The starting design was a 124-residue nanobody (VHH) against the MpsC domain-containing protein of the Na+-translocating membrane potential-generating system from Paenibacillus abyssi. All structures and binding outcomes here were computed, not measured.

Target sequence: MIEASVSKALTQWERDFLGRGSVEVKTDILRNMIVVLLKGVMTPAEKLLSKEKDSMLSIKKIRSDMIEAGLPELKSMIHESTSFQVVSFHTDISTKTGERLMVFMLDGNLEESLTSKN

Starting design: QVQLQESGGGLVQAGESLRLSCAASGGTSSIRLMGWFRQAPGKEREFVASIFWNTGPTYAMDFVKGRFTISRDNSKNTLYLQMNSLKPEDTAVYYCAALKGLYYVLEPEGYQYWGQGTQVTVSS

Backbone model:
Amino acid sequence: MIEASVSKALTQWERDFLGRGSVEVKTDILRNMIVVLLKGVMTPAEKLLSKEKDSMLSIKKIRSDMIEAGLPELKSMIHESTSFQVVSFHTDISTKTGERLMVFMLDGNLEESLTSKN
Amino acid sequence: QVQLQESGGGLVQAGESLRLSCAASGGTSSIRLMGWFRQAPGKEREFVASIFWNTGPTYAMDFVKGRFTISRDNSKNTLYLQMNSLKPEDTAVYYCAALKGLYYVLEPEGYQYWGQGTQVTVSS
């Protein structure tokens, strides 16, 4: 339920802020972490250029700057979806696979809060 | 709607400099990305440089790195391309382009708004 809500909200954020929806978004909750794997995040031009070292570093910079520009909205989305605050955020892209990993560290154990409702 | 008007093109000798301008008007508050593309005769339009309009980061292709500088003047809604140490290979029509998103930095097909282009010709 929360995983699907986060995935849906992230897909909508991509469309509204970046101008494109992701190909696939998968969200897992582990203790105080939300782990998101996004697939298909590179364009054909970026894939071609990433074969050279200097171009690969530039593509990582572009993707990092893109996320940084939208980060406040990402943190707000996570808070609205979970009621927890984001304490830290970690992300990187694999130019080889076209995947992005996102990890949101929360101010509490979301996983435990979900299982305690049983 | 958003309108882009380039200026500053012309004929120059190899090694000289040129400064291109692109004035943006209409509906510009939602633009997040602006950039320069170029098209030489018989070739496809290719990415030159871009700037994240609101936050400031820039990116330029390796073949112009160190020679071309992209910049902006937000008070005038104007994008610039300073082109130094020009080579005959830089001869092309230069286009200003804009996008309300950030996703398609490198692809001309992803940009929503285009100027008419300005000719830059570099003689040897």

Numbering runs sequentially along each chain, without an antibody scheme. In the starting model, the binder's CDR3 residues Leu102, Tyr103 and Tyr104 lay along target Phe17 to Arg20, while its Val105 touched target Ile62 and its Glu107 reached target Thr43 and Ala45. From CDR2, Phe52, Thr55, Pro57 and Tyr59 covered the target's helical surface between Ser58 and Ala69. From CDR1, Arg32 rested on target Phe17.

## Mutant 1: E107P

Binder Glu107 hydrogen-bonded to target Thr43 and the backbone of Ala45. On a quick pass, E107P seemed to hurt predicted binding badly, and the starting design remained the incumbent. The mutant could not be placed reliably. Proline cannot make those side-chain bonds, and its ring may also have distorted CDR3.

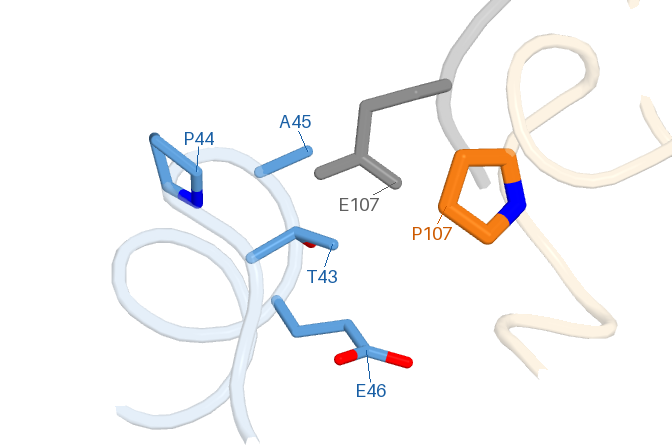
E107P beside target Thr43 to Glu46, with the old side chain gray, the new one orange and target residues blue. Only one of the repeated predictions is pictured each time, with dashes for its possible hydrogen bonds; a bond that most other predictions lack is treated as absent in the text.

## Mutant 2: L102V and Y103R

Binder Leu102 touched target Phe17, Leu18 and Met66, while binder Tyr103 lay against target Arg20, Val41, Thr43 and Arg63. Introduced together, L102V and Y103R gave a severely compromised predicted affinity. No dependable pose emerged. Valine may have been too short, or arginine repelled by the target's arginines, but the effects could not be separated.

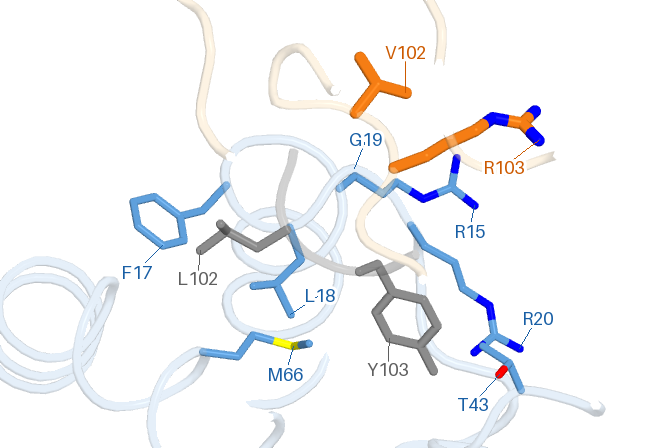
L102V and Y103R laid onto the earlier design's pose, near target Phe17, Leu18, Arg20 and Met66.

## Mutant 3: Y59H

Tyr59, in the binder's CDR2, rested on target Ser58 and Ile62. Y59H left the modelled hold tighter than the incumbent's, and the change was kept. His59 touched target Lys61, Ile62 and Asp65 and hydrogen-bonded to Asp65, so the smaller ring probably helped by placing a donor beside that carboxylate. Elsewhere, binder Tyr104 gained a hydrogen bond to target Arg20, and binder Tyr103 lost its packing against target Val41.

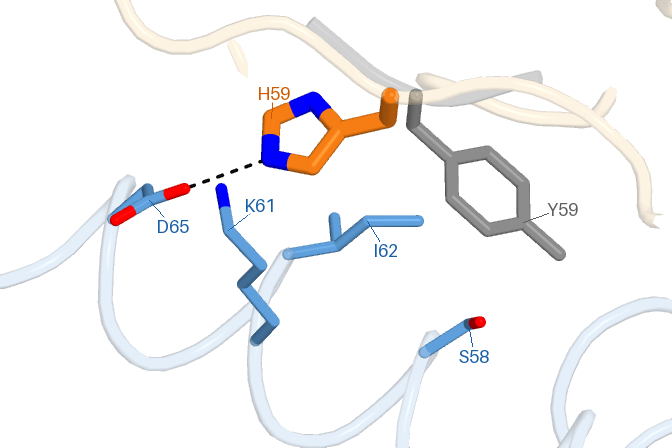
Y59H with target Ser58, Lys61, Ile62 and Asp65.

## Mutant 4: Y103D

Binder Tyr103 contacted target Leu18, Arg20, Thr43 and Arg63 and hydrogen-bonded to the backbone of target Val41. The Y103D mutant's predicted grip was far looser than before, and it was dropped. Its position on the target was uncertain. In this sequence background, the added charge apparently did not repay the loss of the ring.

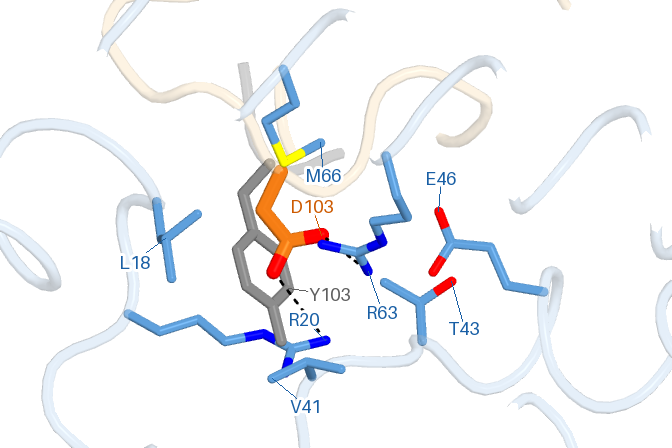
Y103D among target Leu18, Arg20, Glu46 and Arg63.

## Mutant 5: R32K

In the incumbent, binder Arg32 lay on target Phe17 and hydrogen-bonded to its backbone. R32K seemed to hurt computed binding and was not kept. Lys32 still touched Phe17 but made no hydrogen bond, suggesting that arginine's longer reach and broader set of donors suited this backbone better.

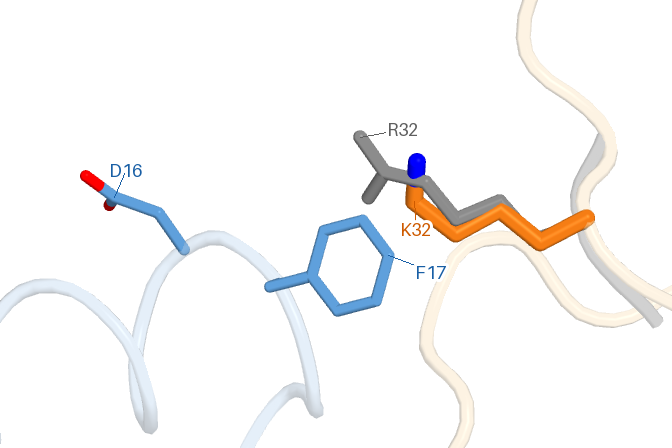
R32K next to target Asp16 and Phe17.

## Mutant 6: E107T

Binder Glu107 still bonded to target Thr43 and the Ala45 backbone. Introduced into the incumbent, E107T gave a greatly compromised predicted affinity, with no trustworthy pose. Target Ala45 sits at the start of a helix, where exposed backbone amides often welcome a carboxylate. Neutral threonine probably could not fill that role.

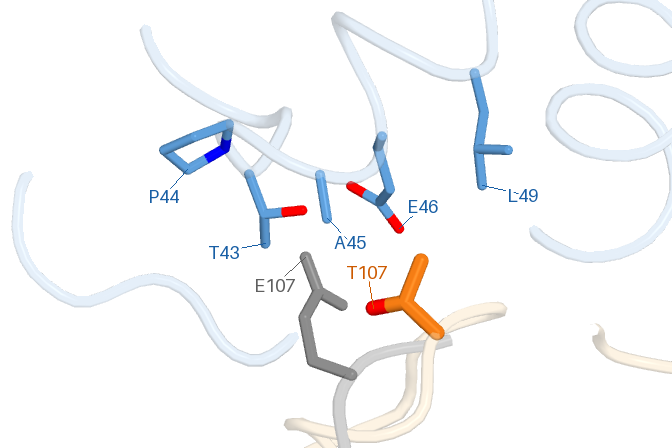
E107T with target Thr43, Ala45, Glu46 and Leu49.

## Mutant 7: E107D

E107D shortened the binder's acidic side chain facing target Thr43 and Ala45 by one carbon. It left the modelled hold tighter, and the new incumbent carried Y59H and E107D. Asp107 preserved the hydrogen bonds. Binder Tyr103 regained its packing against target Val41, though its backbone lost a bond to target Arg63. The contacts did not clearly explain the gain; a less flexible carboxylate may cost less to fix in place.

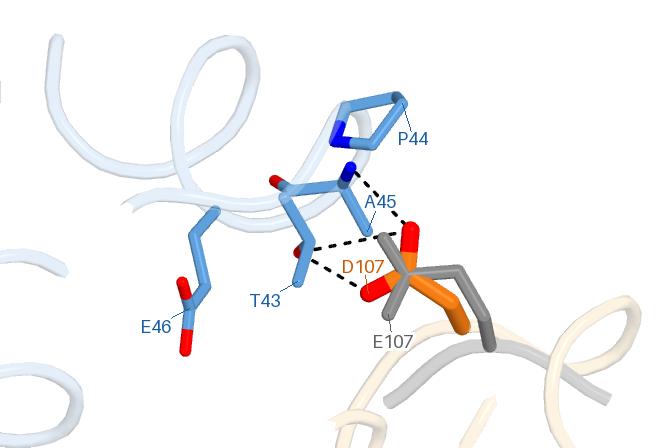
E107D beside target Thr43, Pro44, Ala45 and Glu46.

## Mutant 8: R32I

Binder Arg32 now hydrogen-bonded to the backbone of target Asp16 while resting on Phe17. The R32I mutant's computed grip was much looser than the incumbent's, and no reliable complex was found. Isoleucine is short, branched and has no side-chain donor. Taken with lysine's milder loss, this suggested a need for both length and hydrogen bonding.

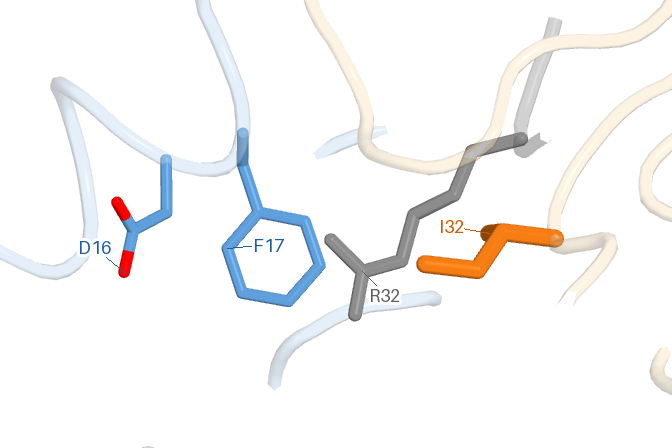
R32I with target Asp16 and Phe17.

## Mutant 9: Y104F and D107N

Binder Tyr104 touched target Arg20 and Thr43 and hydrogen-bonded to Arg20, while binder Asp107 held target Thr43 and Ala45. On a quick pass, Y104F with D107N seemed to hurt predicted binding sharply. The pose was unresolved. One change removed a hydroxyl and the other a charge, and either could have been responsible despite the similar shapes.

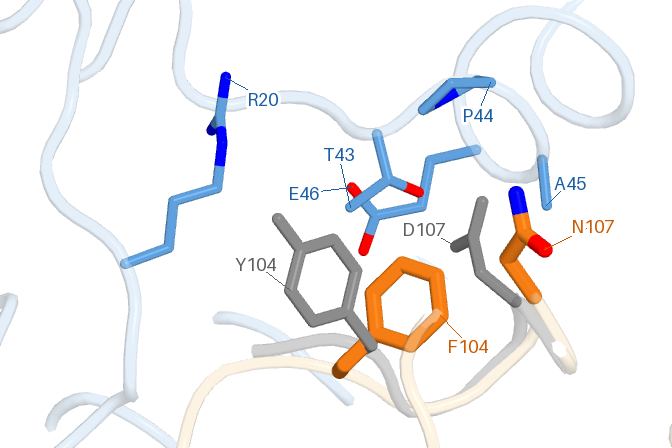
Y104F and D107N laid onto the earlier design's pose, near target Arg20, Thr43 and Ala45.

## Mutant 10: L99N

Leu99, in the binder's CDR3, had no lasting contact with the target. Introduced alone, L99N gave a predicted affinity that was roughly conserved, and the incumbent stayed. Asn99 likewise made no consistent contact, which probably explained the indifference, although binder Leu102 lost its packing against target Leu18.

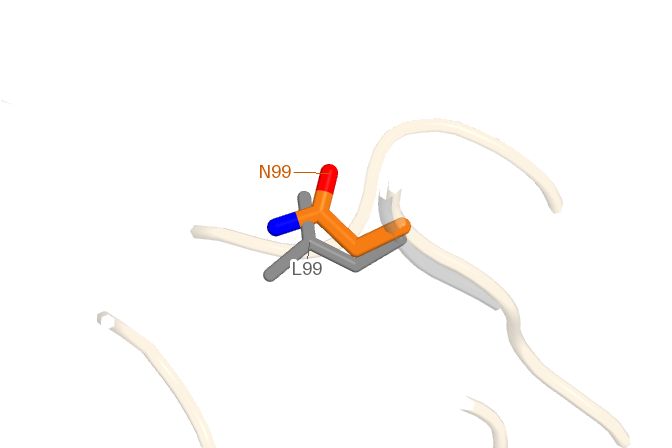
L99N, with no target residue close enough to be drawn.

## Mutant 11: Y104V

Binder Tyr104 lay across target Arg20 and Thr43, hydrogen-bonding to the arginine. Y104V left the modelled hold far looser than the incumbent's. The mutant found no convincing placement. Valine probably lacked the length and flat surface to span those two target loop residues.

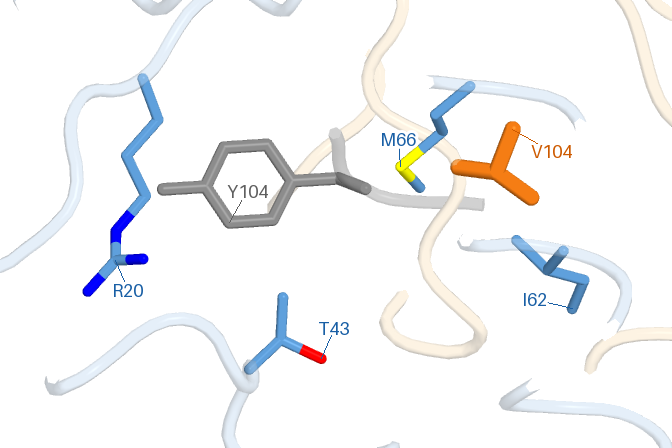
Y104V laid onto the earlier design's pose, with target Arg20, Thr43, Ile62 and Met66.

## Mutant 12: L99N and Y103D

Binder Leu99 made no consistent contact, whereas binder Tyr103 touched target Leu18, Arg20, Val41, Thr43 and Arg63. With L99N and Y103D, the predicted grip was tighter than before, and both changes joined the incumbent.

Asp103 kept the backbone bond to target Leu18 and formed salt bridges with target Arg20 and Arg63, which probably outweighed its closeness to the target's acidic Glu46. Asn99 remained uninvolved. Binder Leu102 gained a backbone bond to target Phe17, binder His59 lost its packing against target Asp65, and binder Tyr104 lost its bond to target Arg20.

Y103D had fared very poorly in mutant 4, alongside Leu99 and Glu107. Asn99, Asp107 or both may have let the loop present the aspartate to the arginines, so neither new change could take sole credit.

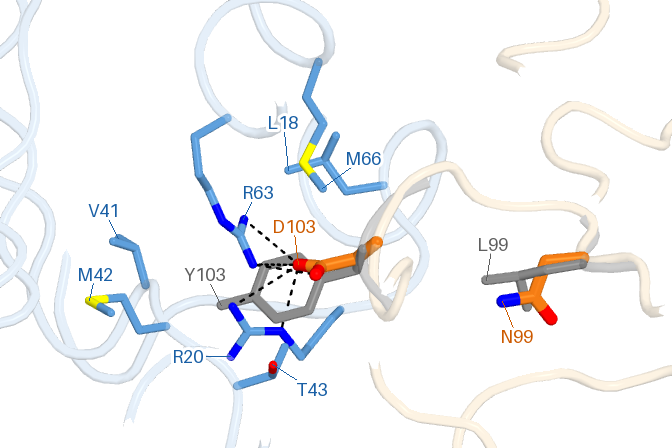
L99N and Y103D, with target Leu18, Arg20, Val41 and Arg63.

## Mutant 13: L102N and Y104H

Binder Leu102 nestled against target Phe17 and Met66, and binder Tyr104 against target Arg20 and Thr43. L102N with Y104H seemed to hurt computed binding severely, and the pair was discarded. No pose was firm enough to read. A polar amide on a greasy patch and a smaller ring at 104 were both plausible causes.

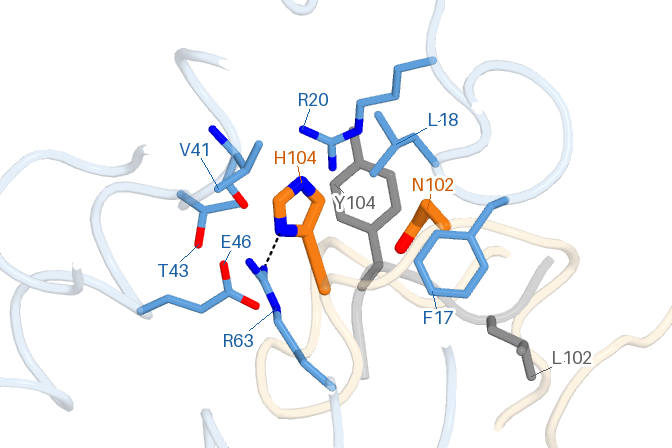
L102N and Y104H near target Phe17, Leu18, Arg20 and Thr43.

## Mutant 14: L102F

Besides touching target Phe17 and Met66, binder Leu102 paired its backbone with those of target Phe17 and Leu18. Introduced into the incumbent, L102F gave a heavily compromised predicted affinity. Phe102 kept the packing and reached target Ala69, but lost the backbone bond to Phe17, while binder Leu106 came against target Glu46. The bulkier ring may have shifted the loop, costing more than the added contacts returned.

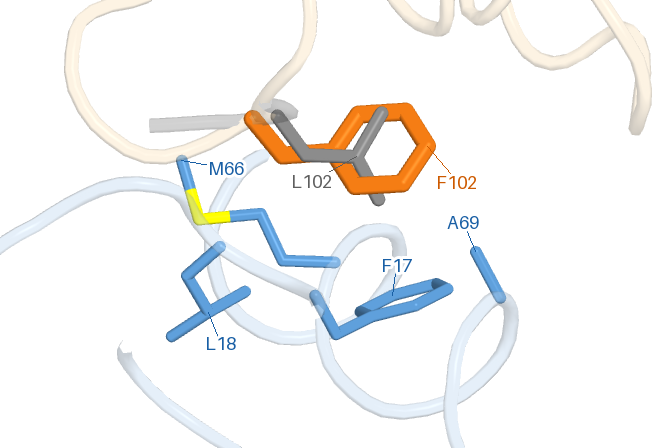
L102F with target Phe17, Leu18, Met66 and Ala69.

## Mutant 15: G101H and D103Y

Binder Gly101 only grazed target Phe17, Leu18 and Gly19, while binder Asp103 bridged target Arg20 and Arg63. G101H with D103Y left the modelled hold looser than the incumbent's. His101 settled against target Leu18 and Gly19, and Tyr103 recovered its earlier contacts in place of the salt bridges. Binder Met61 met target Leu49, but binder Arg32 lost its bond to target Asp16. The missing salt bridges or the loss of glycine's flexibility could each have accounted for the decline.

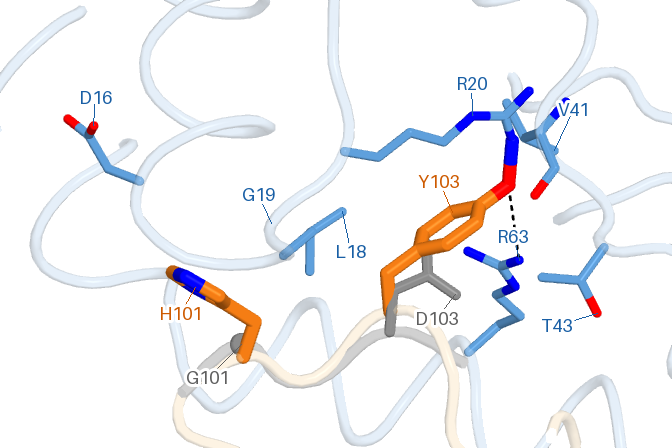
G101H and D103Y with target Leu18, Gly19, Arg20 and Arg63.

## Mutant 16: Y104L

Binder Tyr104 still rested on target Arg20 and Thr43, now without a hydrogen bond. The Y104L mutant's predicted grip was far looser than before. Leu104 touched only Thr43. Binder Leu102 lost its backbone bond to target Phe17, and binder Asp107 lost its packing against target Thr43 and its bond to Ala45. The tyrosine ring probably braced the surrounding loop as well as covering Arg20.

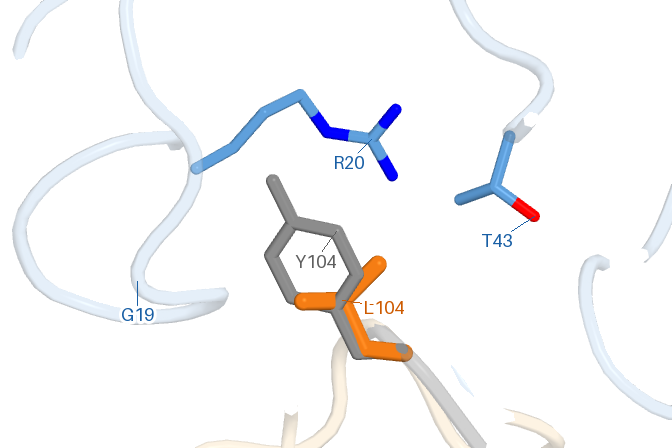
Y104L beside target Gly19, Arg20 and Thr43.

## The final design

The best design was mutant 12, carrying Y59H, L99N, Y103D and E107D. Its predicted binding was far better than the starting design's, and its interface was modelled with confidence.

Final sequence: QVQLQESGGGLVQAGESLRLSCAASGGTSSIRLMGWFRQAPGKEREFVASIFWNTGPTHAMDFVKGRFTISRDNSKNTLYLQMNSLKPEDTAVYYCAANKGLDYVLDPEGYQYWGQGTQVTVSS

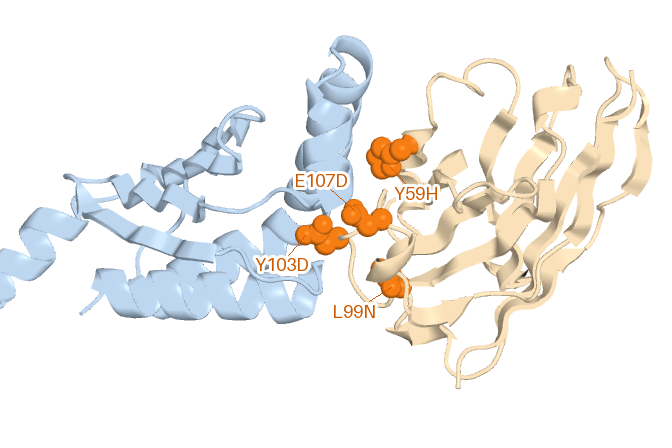
The whole final complex, with the target pale blue, the binder pale orange and side chains that differ from the start as orange spheres.

## What the target wants

The predictions favor an interface carried by binder positions 102, 103, 104 and 107, with CDR3 paired backbone to backbone against target Phe17 and Leu18. At 102 they favor leucine, sized for target Phe17 and Met66, and at 104 tyrosine, spanning target Arg20 and Thr43. At 107 they favor a carboxylate for target Thr43 and Ala45, with aspartate ahead of glutamate. At 103 they favor aspartate between target Arg20 and Arg63, but that was seen only alongside Asn99 and Asp107; with Leu99 and Glu107, tyrosine did far better.

On the flanks, they favor hydrogen-bond donors: arginine at binder 32 for the target backbone at Asp16 and Phe17, and histidine at binder 59 for target Asp65. Binder Phe52, Thr55, Pro57, Val105 and Leu106 covered the target helix from Ile62 to Ala69, but were never varied.

The predictions argue against phenylalanine at 102, valine or leucine at 104, proline or threonine at 107, and lysine or isoleucine at 32. Histidine at 101, valine or asparagine at 102, arginine at 103, phenylalanine or histidine at 104, and asparagine at 107 were tested only in pairs that lost, so they warrant caution without individual blame.